# Fitting an antibody to the loops of a cupredoxin-like domain

How does an antibody grip a surface where oily and polar side chains sit side by side? Leucine and proline favor burial, while serine and asparagine need hydrogen bond partners to replace the water they lose. That was the problem posed by a loop-rich site on our target, a bacterial EfeO-type cupredoxin-like domain-containing protein.

The target sequence: MSMKTAAVMCLSMLCGCAGLPRESQEPTVERLDEHGVEVRVLLVEAGSTLRFLNADARPHQIYSNDCGELSSTLLNPGDSYSTRLGAGPKTCHFQDLLAPLSSGYSGTLKVHNPVEVRGGLAEFRLGDG

The starting antibody Fv: VH: QVQLQESGPGLVKPSETLSLTCTVSGFFKKKNLWHWVRQAPGKGLEWLGVILANGRTYYNTPFTSRLTISVDTSKNQFSLKLSSVTAADTAVYYCARMEFPAIEHWGQGTLVTVSS VL: EIVLTQSPDFQSVTPKEKVTITCRASQSVGYDLHWYQQKPDQSPKLLIKHVDELASGIPSRFSGSGSGTDFTLTINSLEAEDAATYYCQQASPSQITFGQGTKLEIK

The two are predicted to dock like this:
Amino acid sequence: MSMKTAAVMCLSMLCGCAGLPRESQEPTVERLDEHGVEVRVLLVEAGSTLRFLNADARPHQIYSNDCGELSSTLLNPGDSYSTRLGAGPKTCHFQDLLAPLSSGYSGTLKVHNPVEVRGGLAEFRLGDG
Amino acid sequence: QVQLQESGPGLVKPSETLSLTCTVSGFFKKKNLWHWVRQAPGKGLEWLGVILANGRTYYNTPFTSRLTISVDTSKNQFSLKLSSVTAADTAVYYCARMEFPAIEHWGQGTLVTVSS
Amino acid sequence: EIVLTQSPDFQSVTPKEKVTITCRASQSVGYDLHWYQQKPDQSPKLLIKHVDELASGIPSRFSGSGSGTDFTLTINSLEAEDAATYYCQQASPSQITFGQGTKLEIK
């Protein structure tokens, strides 16, 4: 993974540097193989991209009753399905429509909101107050 | 806590359609799977099928031509129809909720007798 | 179709004995193997999920073991209330199968 040079930027929870844009996150990848999903509980950021990769020799299809952005077409071997996550905080449950009874092909996303960065906010927060 | 209650006629004539409804008290969670299982007198458990909250169904293979499972999420109910019944369909019918990976909640069961 | 074969079909046992019930799958089911208890005139009750995980409220005298095709339910010190029929159950991607059942009676 490419190294991000954050050492010049603010290291606190509240970055005071000139309001630099948040760095783009790499897509989180959830792999499906013959044993199931790779990670059963994923922690993901709202607005980020989640990619499901079918690394199995069988077809799969991602579905969620509680999060509409989790709804793929048929994924043949080697196919990917990418989706942008909606607003959080929320918990999304997904399953595989082609393997709905297998305990290994379902999972949970815990969608958290992005951490906001506010330039000079310590001083401004007191003044807004 | 979930409770499931089967309802429907206890007596059905041969060649007719057996129709049952399961009423779910408590939360009708979207991630759960809703099953029908039956048990002929003195026999073991036989899985009939399952319905997801979005209406998609999966049936035990020998029943695919006769079985319909449906859901009404606005009423917290799911239903079973089994067409062209014979005496071999006499059984206690259970509705049940699966919370991955297993069927954790079962109704009390209702006996349906197929007889002239 | 995956067939689950339980052994024995029936066993008459004395309280405090150790009881072992087996379940053999016609092909590998991995860890998608669960056990249910059904007392006379009652609904089935989940006993063990994923081979060896006791369901909520199940006494520790019950345990499960096995993998792949061969699975065992053990009752370490049988109590009179354990008189019941026991079923193993597997889940393939789109099908569920139960074993034929093992009936335990107390002498």

All structures and binding outcomes here were computed rather than measured. H: and L: mark the antibody's heavy and light chains, and target residues carry no prefix. Numbering is sequential along each chain.

At the outset, H:W47, H:M98, H:F100, L:A91 and L:I96 surrounded the target's L101, while L:D32 and L:H50 hydrogen bonded to S103. Each round was built on, and compared with, the best design so far, which I'll call the reference.

## Round 1: P to F at position H:101

We began in CDR-H3, where the proline only grazed S103. Against the target, the phenylalanine variant was predicted to perform better than the reference.

The new ring lay against P100, L101, S102, S103 and S106. That broad coverage probably outweighed the loss of the hydrogen bond from L:H50 to S103. The edit was carried forward.

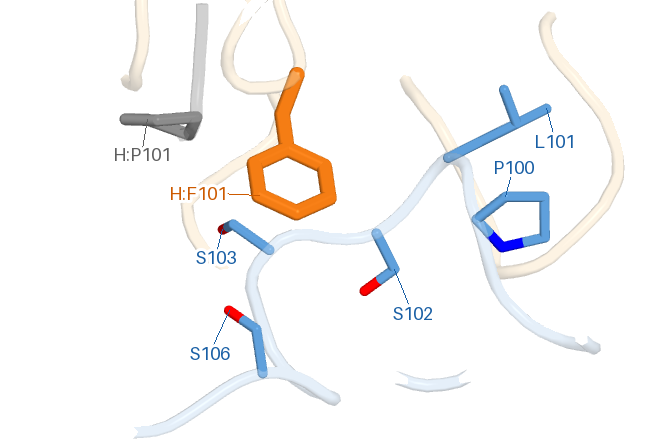
P to F at position H:101, with the old side chain gray, the new one orange, and target residues P100, L101, S102, S103 and S106 blue. The close-ups each come from a single predicted structure, whose polar contacts are dashed; the text goes by what most predictions agree on, which may be fewer bonds.

## Round 2: K to S at position H:29

This CDR-H1 lysine had no lasting contact with the target. Relative to the reference, serine made an equivalent binder in the model.

Serine made no stable contact either. H:K31 now met N65 and H:V50 met L101, without evident benefit, so the reference stood.

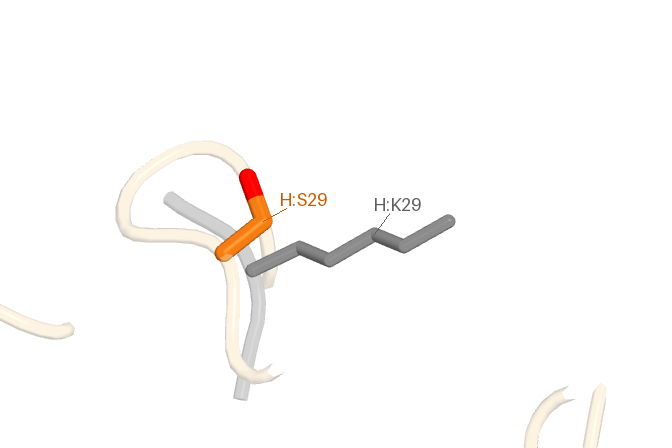
K to S at position H:29, with no target residue near enough to draw.

## Round 3: A to S at position L:91

In CDR-L3, this alanine rested against L101. The serine variant was expected to associate with the target as readily as the reference.

Serine kept the same contact, suggesting that either small side chain fitted there. Alanine stayed.

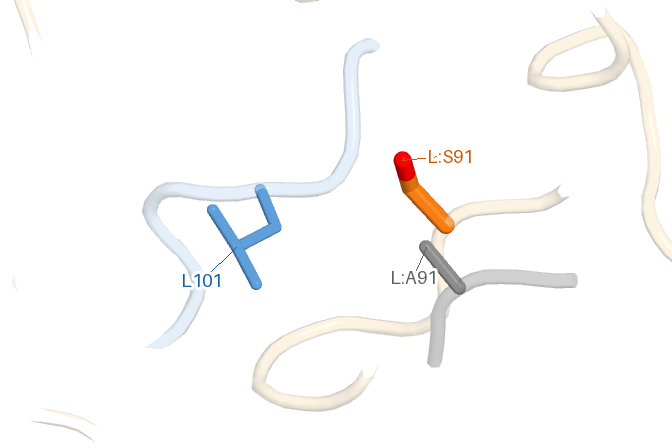
A to S at position L:91, beside target L101.

## Round 4: S to T at position L:94

Further along CDR-L3, this serine just brushed L101. The threonine variant outperformed the reference in the prediction.

Threonine lightly touched L98, P100 and L101, and H:V50 settled against L101. The extra methyl group may have improved the loop's fit, though such faint contacts explained little. This became the reference.

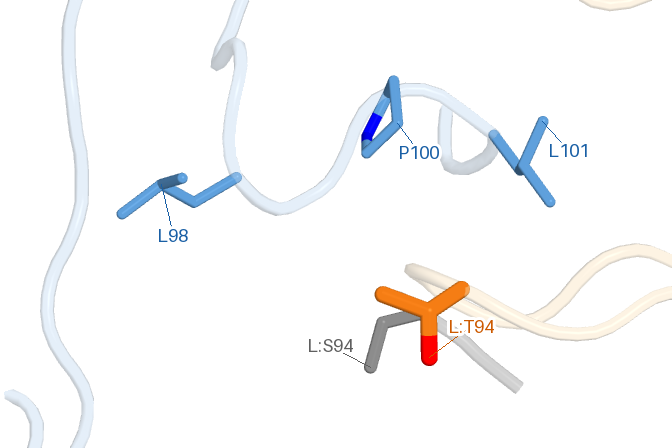
S to T at position L:94, with target L98, P100 and L101.

## Round 5: K to I at position H:31

This CDR-H1 lysine made glancing contact with N65. Isoleucine left predicted binding equivalent to that of the reference.

It found no steady partner, and the contact between H:V50 and L101 was lost. A hydrophobic group presumably offered little without a surface to cover. The edit was dropped.

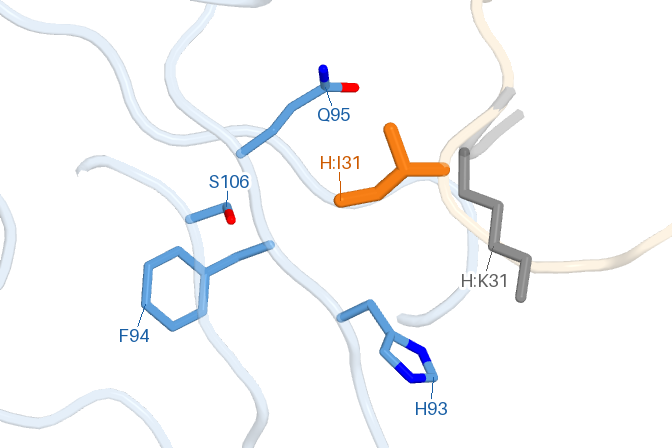
K to I at position H:31, with the old binder laid onto the new pose near target H93, F94, Q95 and S106.

## Round 6: L to T at position H:33

Here a CDR-H1 leucine leaned on P100. The threonine variant was modelled as associating about as readily as the reference.

The shorter side chain gave up P100 and only skimmed L101. Perhaps the other residues around P100, including H:F101, covered it well enough. Leucine was retained.

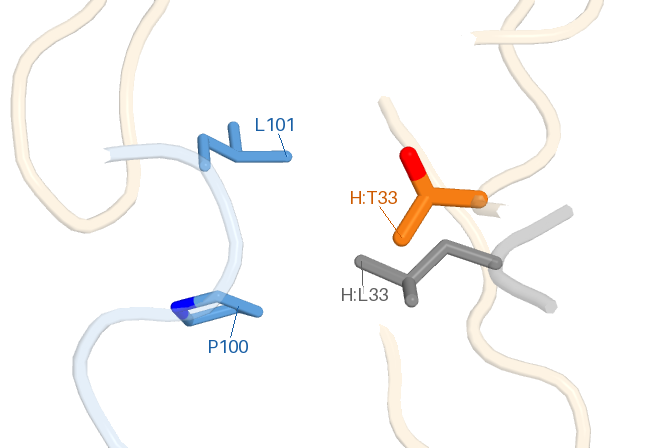
L to T at position H:33, near target P100 and L101.

## Round 7: P to R at position L:93

This CDR-L3 proline sat against A99, and its backbone hydrogen bonded to the backbone of L101. Against the target, the arginine variant was predicted to perform worse than the reference.

Arginine kept both interactions and added a hydrogen bond to the L98 backbone, but it also pressed against the target's R58. Repulsion between the positive charges, perhaps with the loss of proline's rigidity, likely outweighed the extra bond. Proline stayed.

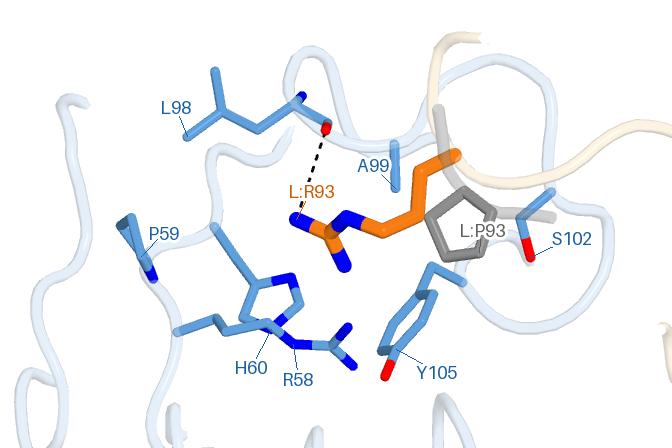
P to R at position L:93, among target residues including R58, L98, A99 and S102.

## Round 8: Y to W at position H:58, M to Q at position H:98, Q to T at position L:95

The CDR-H2 tyrosine touched P100 and hydrogen bonded to the L97 backbone. The CDR-H3 methionine lay against L101, which the CDR-L3 glutamine scarcely reached. Relative to the reference, these edits made a poorer predicted binder.

H:W58 kept P100 but lost the hydrogen bond, H:Q98 only grazed P100 and L101, and L:T95 remained peripheral. H:F101 also lost its hold on L101. New contacts arose elsewhere with Y63, N65 and L97, but may not have repaid the lost bond and looser packing. No single edit could be blamed, and none was kept.

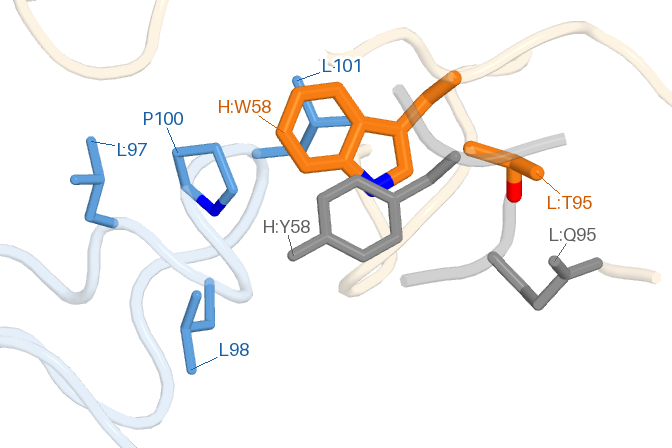
Y to W at position H:58 and Q to T at position L:95, with target L97, L98, P100 and L101.

## Round 9: L to W at position H:52, M to W at position H:98, Y to H at position L:31

The CDR-H2 leucine contacted P100, the methionine contacted L101, and the CDR-L1 tyrosine brushed S103. This variant was expected to associate far less readily than the reference.

Both tryptophans kept their predecessors' partners, while histidine had no stable contact. However, H:L33 came away from P100 and H:V50 from L101. The bulky rings may have displaced their neighbors, although the three effects could not be separated. The reference stood.

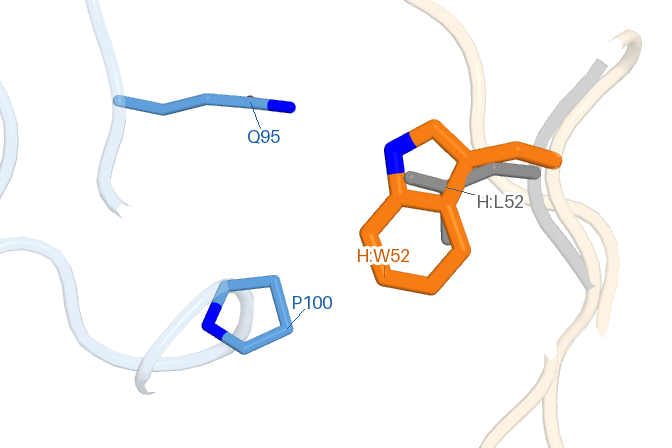
L to W at position H:52, with the old binder laid onto the new pose near target Q95 and P100.

## Round 10: L to V at position H:52, F to N at position H:101, A to Y at position L:91

The leucine met P100, the phenylalanine covered P100 through S103 as well as S106, and the alanine met L101. In the prediction, the variant performed far worse than the reference.

No reliable bound arrangement emerged, so its contacts were unknown. Removing a broad aromatic contact while crowding L101 with tyrosine was one plausible cause. All three edits were discarded.

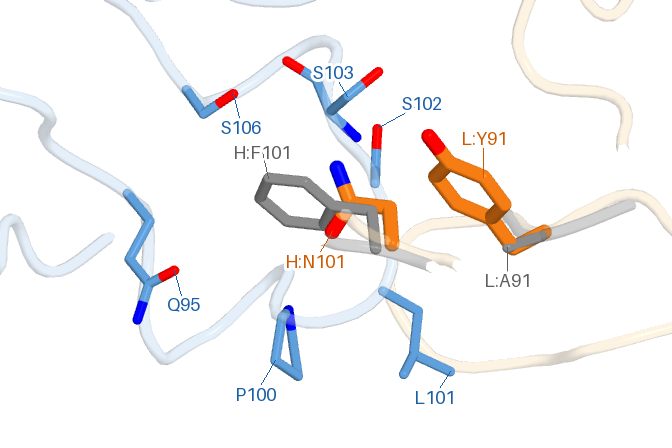
F to N at position H:101 and A to Y at position L:91, laid onto the earlier design's pose near target Q95, P100 through S103, and S106.

## Round 11: T to R at position L:94

The threonine from round 4 lightly touched L98, P100 and L101. Relative to the reference, arginine gave equivalent computed binding.

It hydrogen bonded to the L98 backbone, possibly compensating for threonine's light contacts. Unlike the arginine at L:93, it showed no close approach to the target's R58. Threonine stayed.

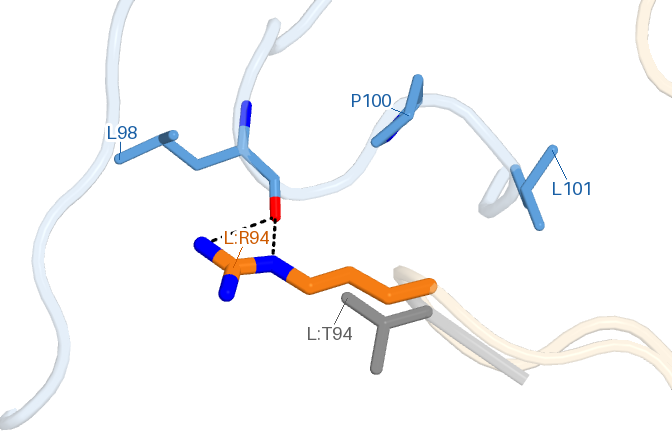
T to R at position L:94, with target L98, P100 and L101.

## Round 12: R to V at position H:56

In the reference, this CDR-H2 arginine only skimmed Q61, L97 and L98. The valine variant was predicted to associate just as readily.

Valine had no persistent contact, suggesting that the arginine contributed little at this stage. The reference was unchanged.

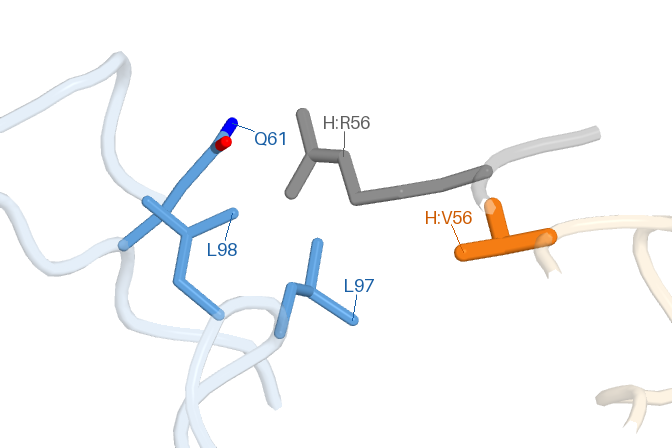
R to V at position H:56, near target Q61, L97 and L98.

## Round 13: D to H at position L:32

This CDR-L1 aspartate lay against S102 and S103, hydrogen bonding to both the side chain and backbone of S103. Against the target, the histidine variant was computed to perform far worse than the reference.

Histidine still touched and bonded to S103, and L:H50 regained its bond there, but the backbone bond and S102 contact disappeared. A compact carboxylate can accept several hydrogen bonds at once, which probably suited these serines better than a ring. Aspartate was retained.

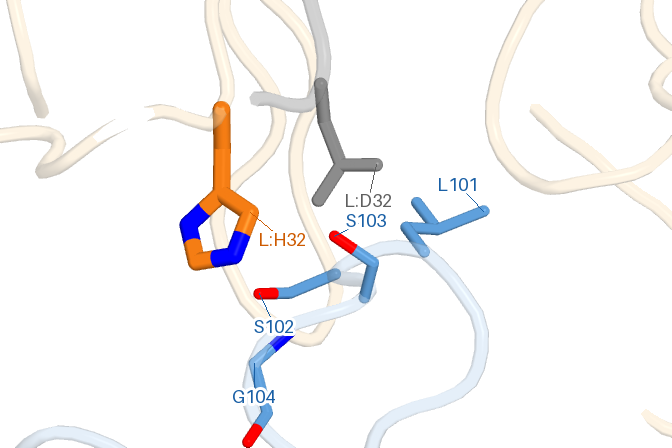
D to H at position L:32, beside target L101, S102, S103 and G104.

## Round 14: K to I at position H:30, K to L at position H:31, I to A at position L:96

Both CDR-H1 lysines grazed N65, and H:K30 also brushed Y63. The CDR-L3 isoleucine rested on L101. Together, the edits made a better predicted binder than the reference.

H:I30 settled onto Y63, while H:L31 contacted Y63, N65, Q95 and L97 and hydrogen bonded to N65 through its backbone. L:A96 scarcely reached L101, but H:L33 now met that residue, H:K29 met N65, and H:F100 met H93.

Burying the patch around Y63 plausibly helped, though no edit was isolated. Isoleucine alone at H:31 had brought no gain, so side chain shape or the accompanying edits probably mattered. All three were carried forward.

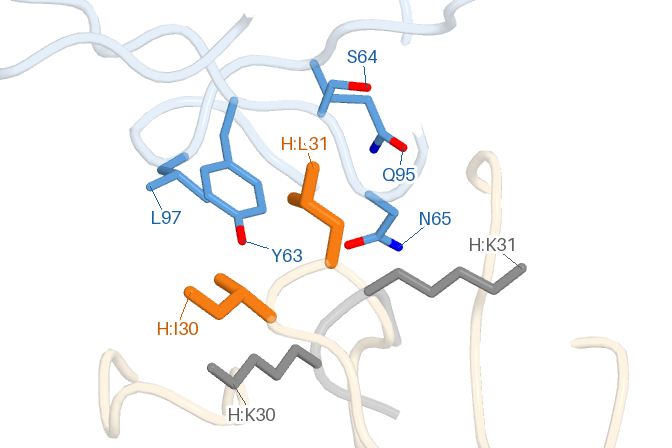
K to I at position H:30 and K to L at position H:31, with target Y63, S64, N65, Q95 and L97.

## Round 15: W to Y at position H:34

This CDR-H1 tryptophan had no consistent contact with the target. The tyrosine variant was expected to associate as readily as the reference.

Tyrosine likewise stayed off the interface, which probably explained the tie. Tryptophan remained.

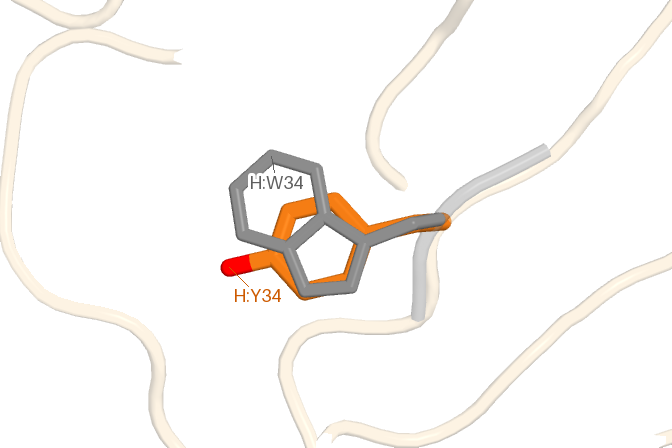
W to Y at position H:34, with no target residue near enough to draw.

## What this target wants from a binder

The best design came from round 14 and was predicted to bind far better than the start. Its five new residues were H:I30, H:L31, H:F101, L:T94 and L:A96.

The final sequence: VH: QVQLQESGPGLVKPSETLSLTCTVSGFFKILNLWHWVRQAPGKGLEWLGVILANGRTYYNTPFTSRLTISVDTSKNQFSLKLSSVTAADTAVYYCARMEFFAIEHWGQGTLVTVSS VL: EIVLTQSPDFQSVTPKEKVTITCRASQSVGYDLHWYQQKPDQSPKLLIKHVDELASGIPSRFSGSGSGTDFTLTINSLEAEDAATYYCQQASPTQATFGQGTKLEIK

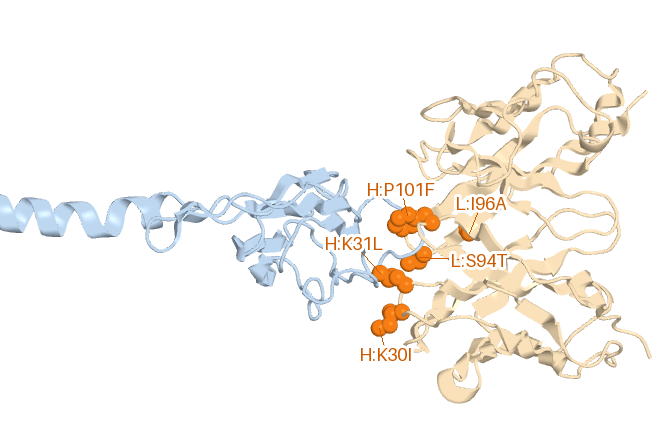
The final complex, with the target pale blue, the binder pale orange, and side chains that differ from the start as orange spheres.

The predictions favored a close hydrophobic fit around the target's P100 and L101. That meant an aromatic ring at H:101, supported by H:W47, H:V50, H:L52, H:Y58 and H:M98, with a small residue at L:91 and threonine or arginine at L:94.

They also favored partners for the polar groups nearby: aspartate at L:32 for S102 and S103, tyrosine at H:58 for the L97 backbone, and proline at L:93, whose backbone paired with that of L101. Aliphatic side chains at H:30 and H:31, introduced alongside alanine at L:96, extended the interface over Y63.

The predictions disfavored histidine at L:32 and a positive charge at L:93, close to the target's R58. With less certainty about individual edits, they also disfavored combinations that put bulkier or more polar side chains into the packing around P100 and L101.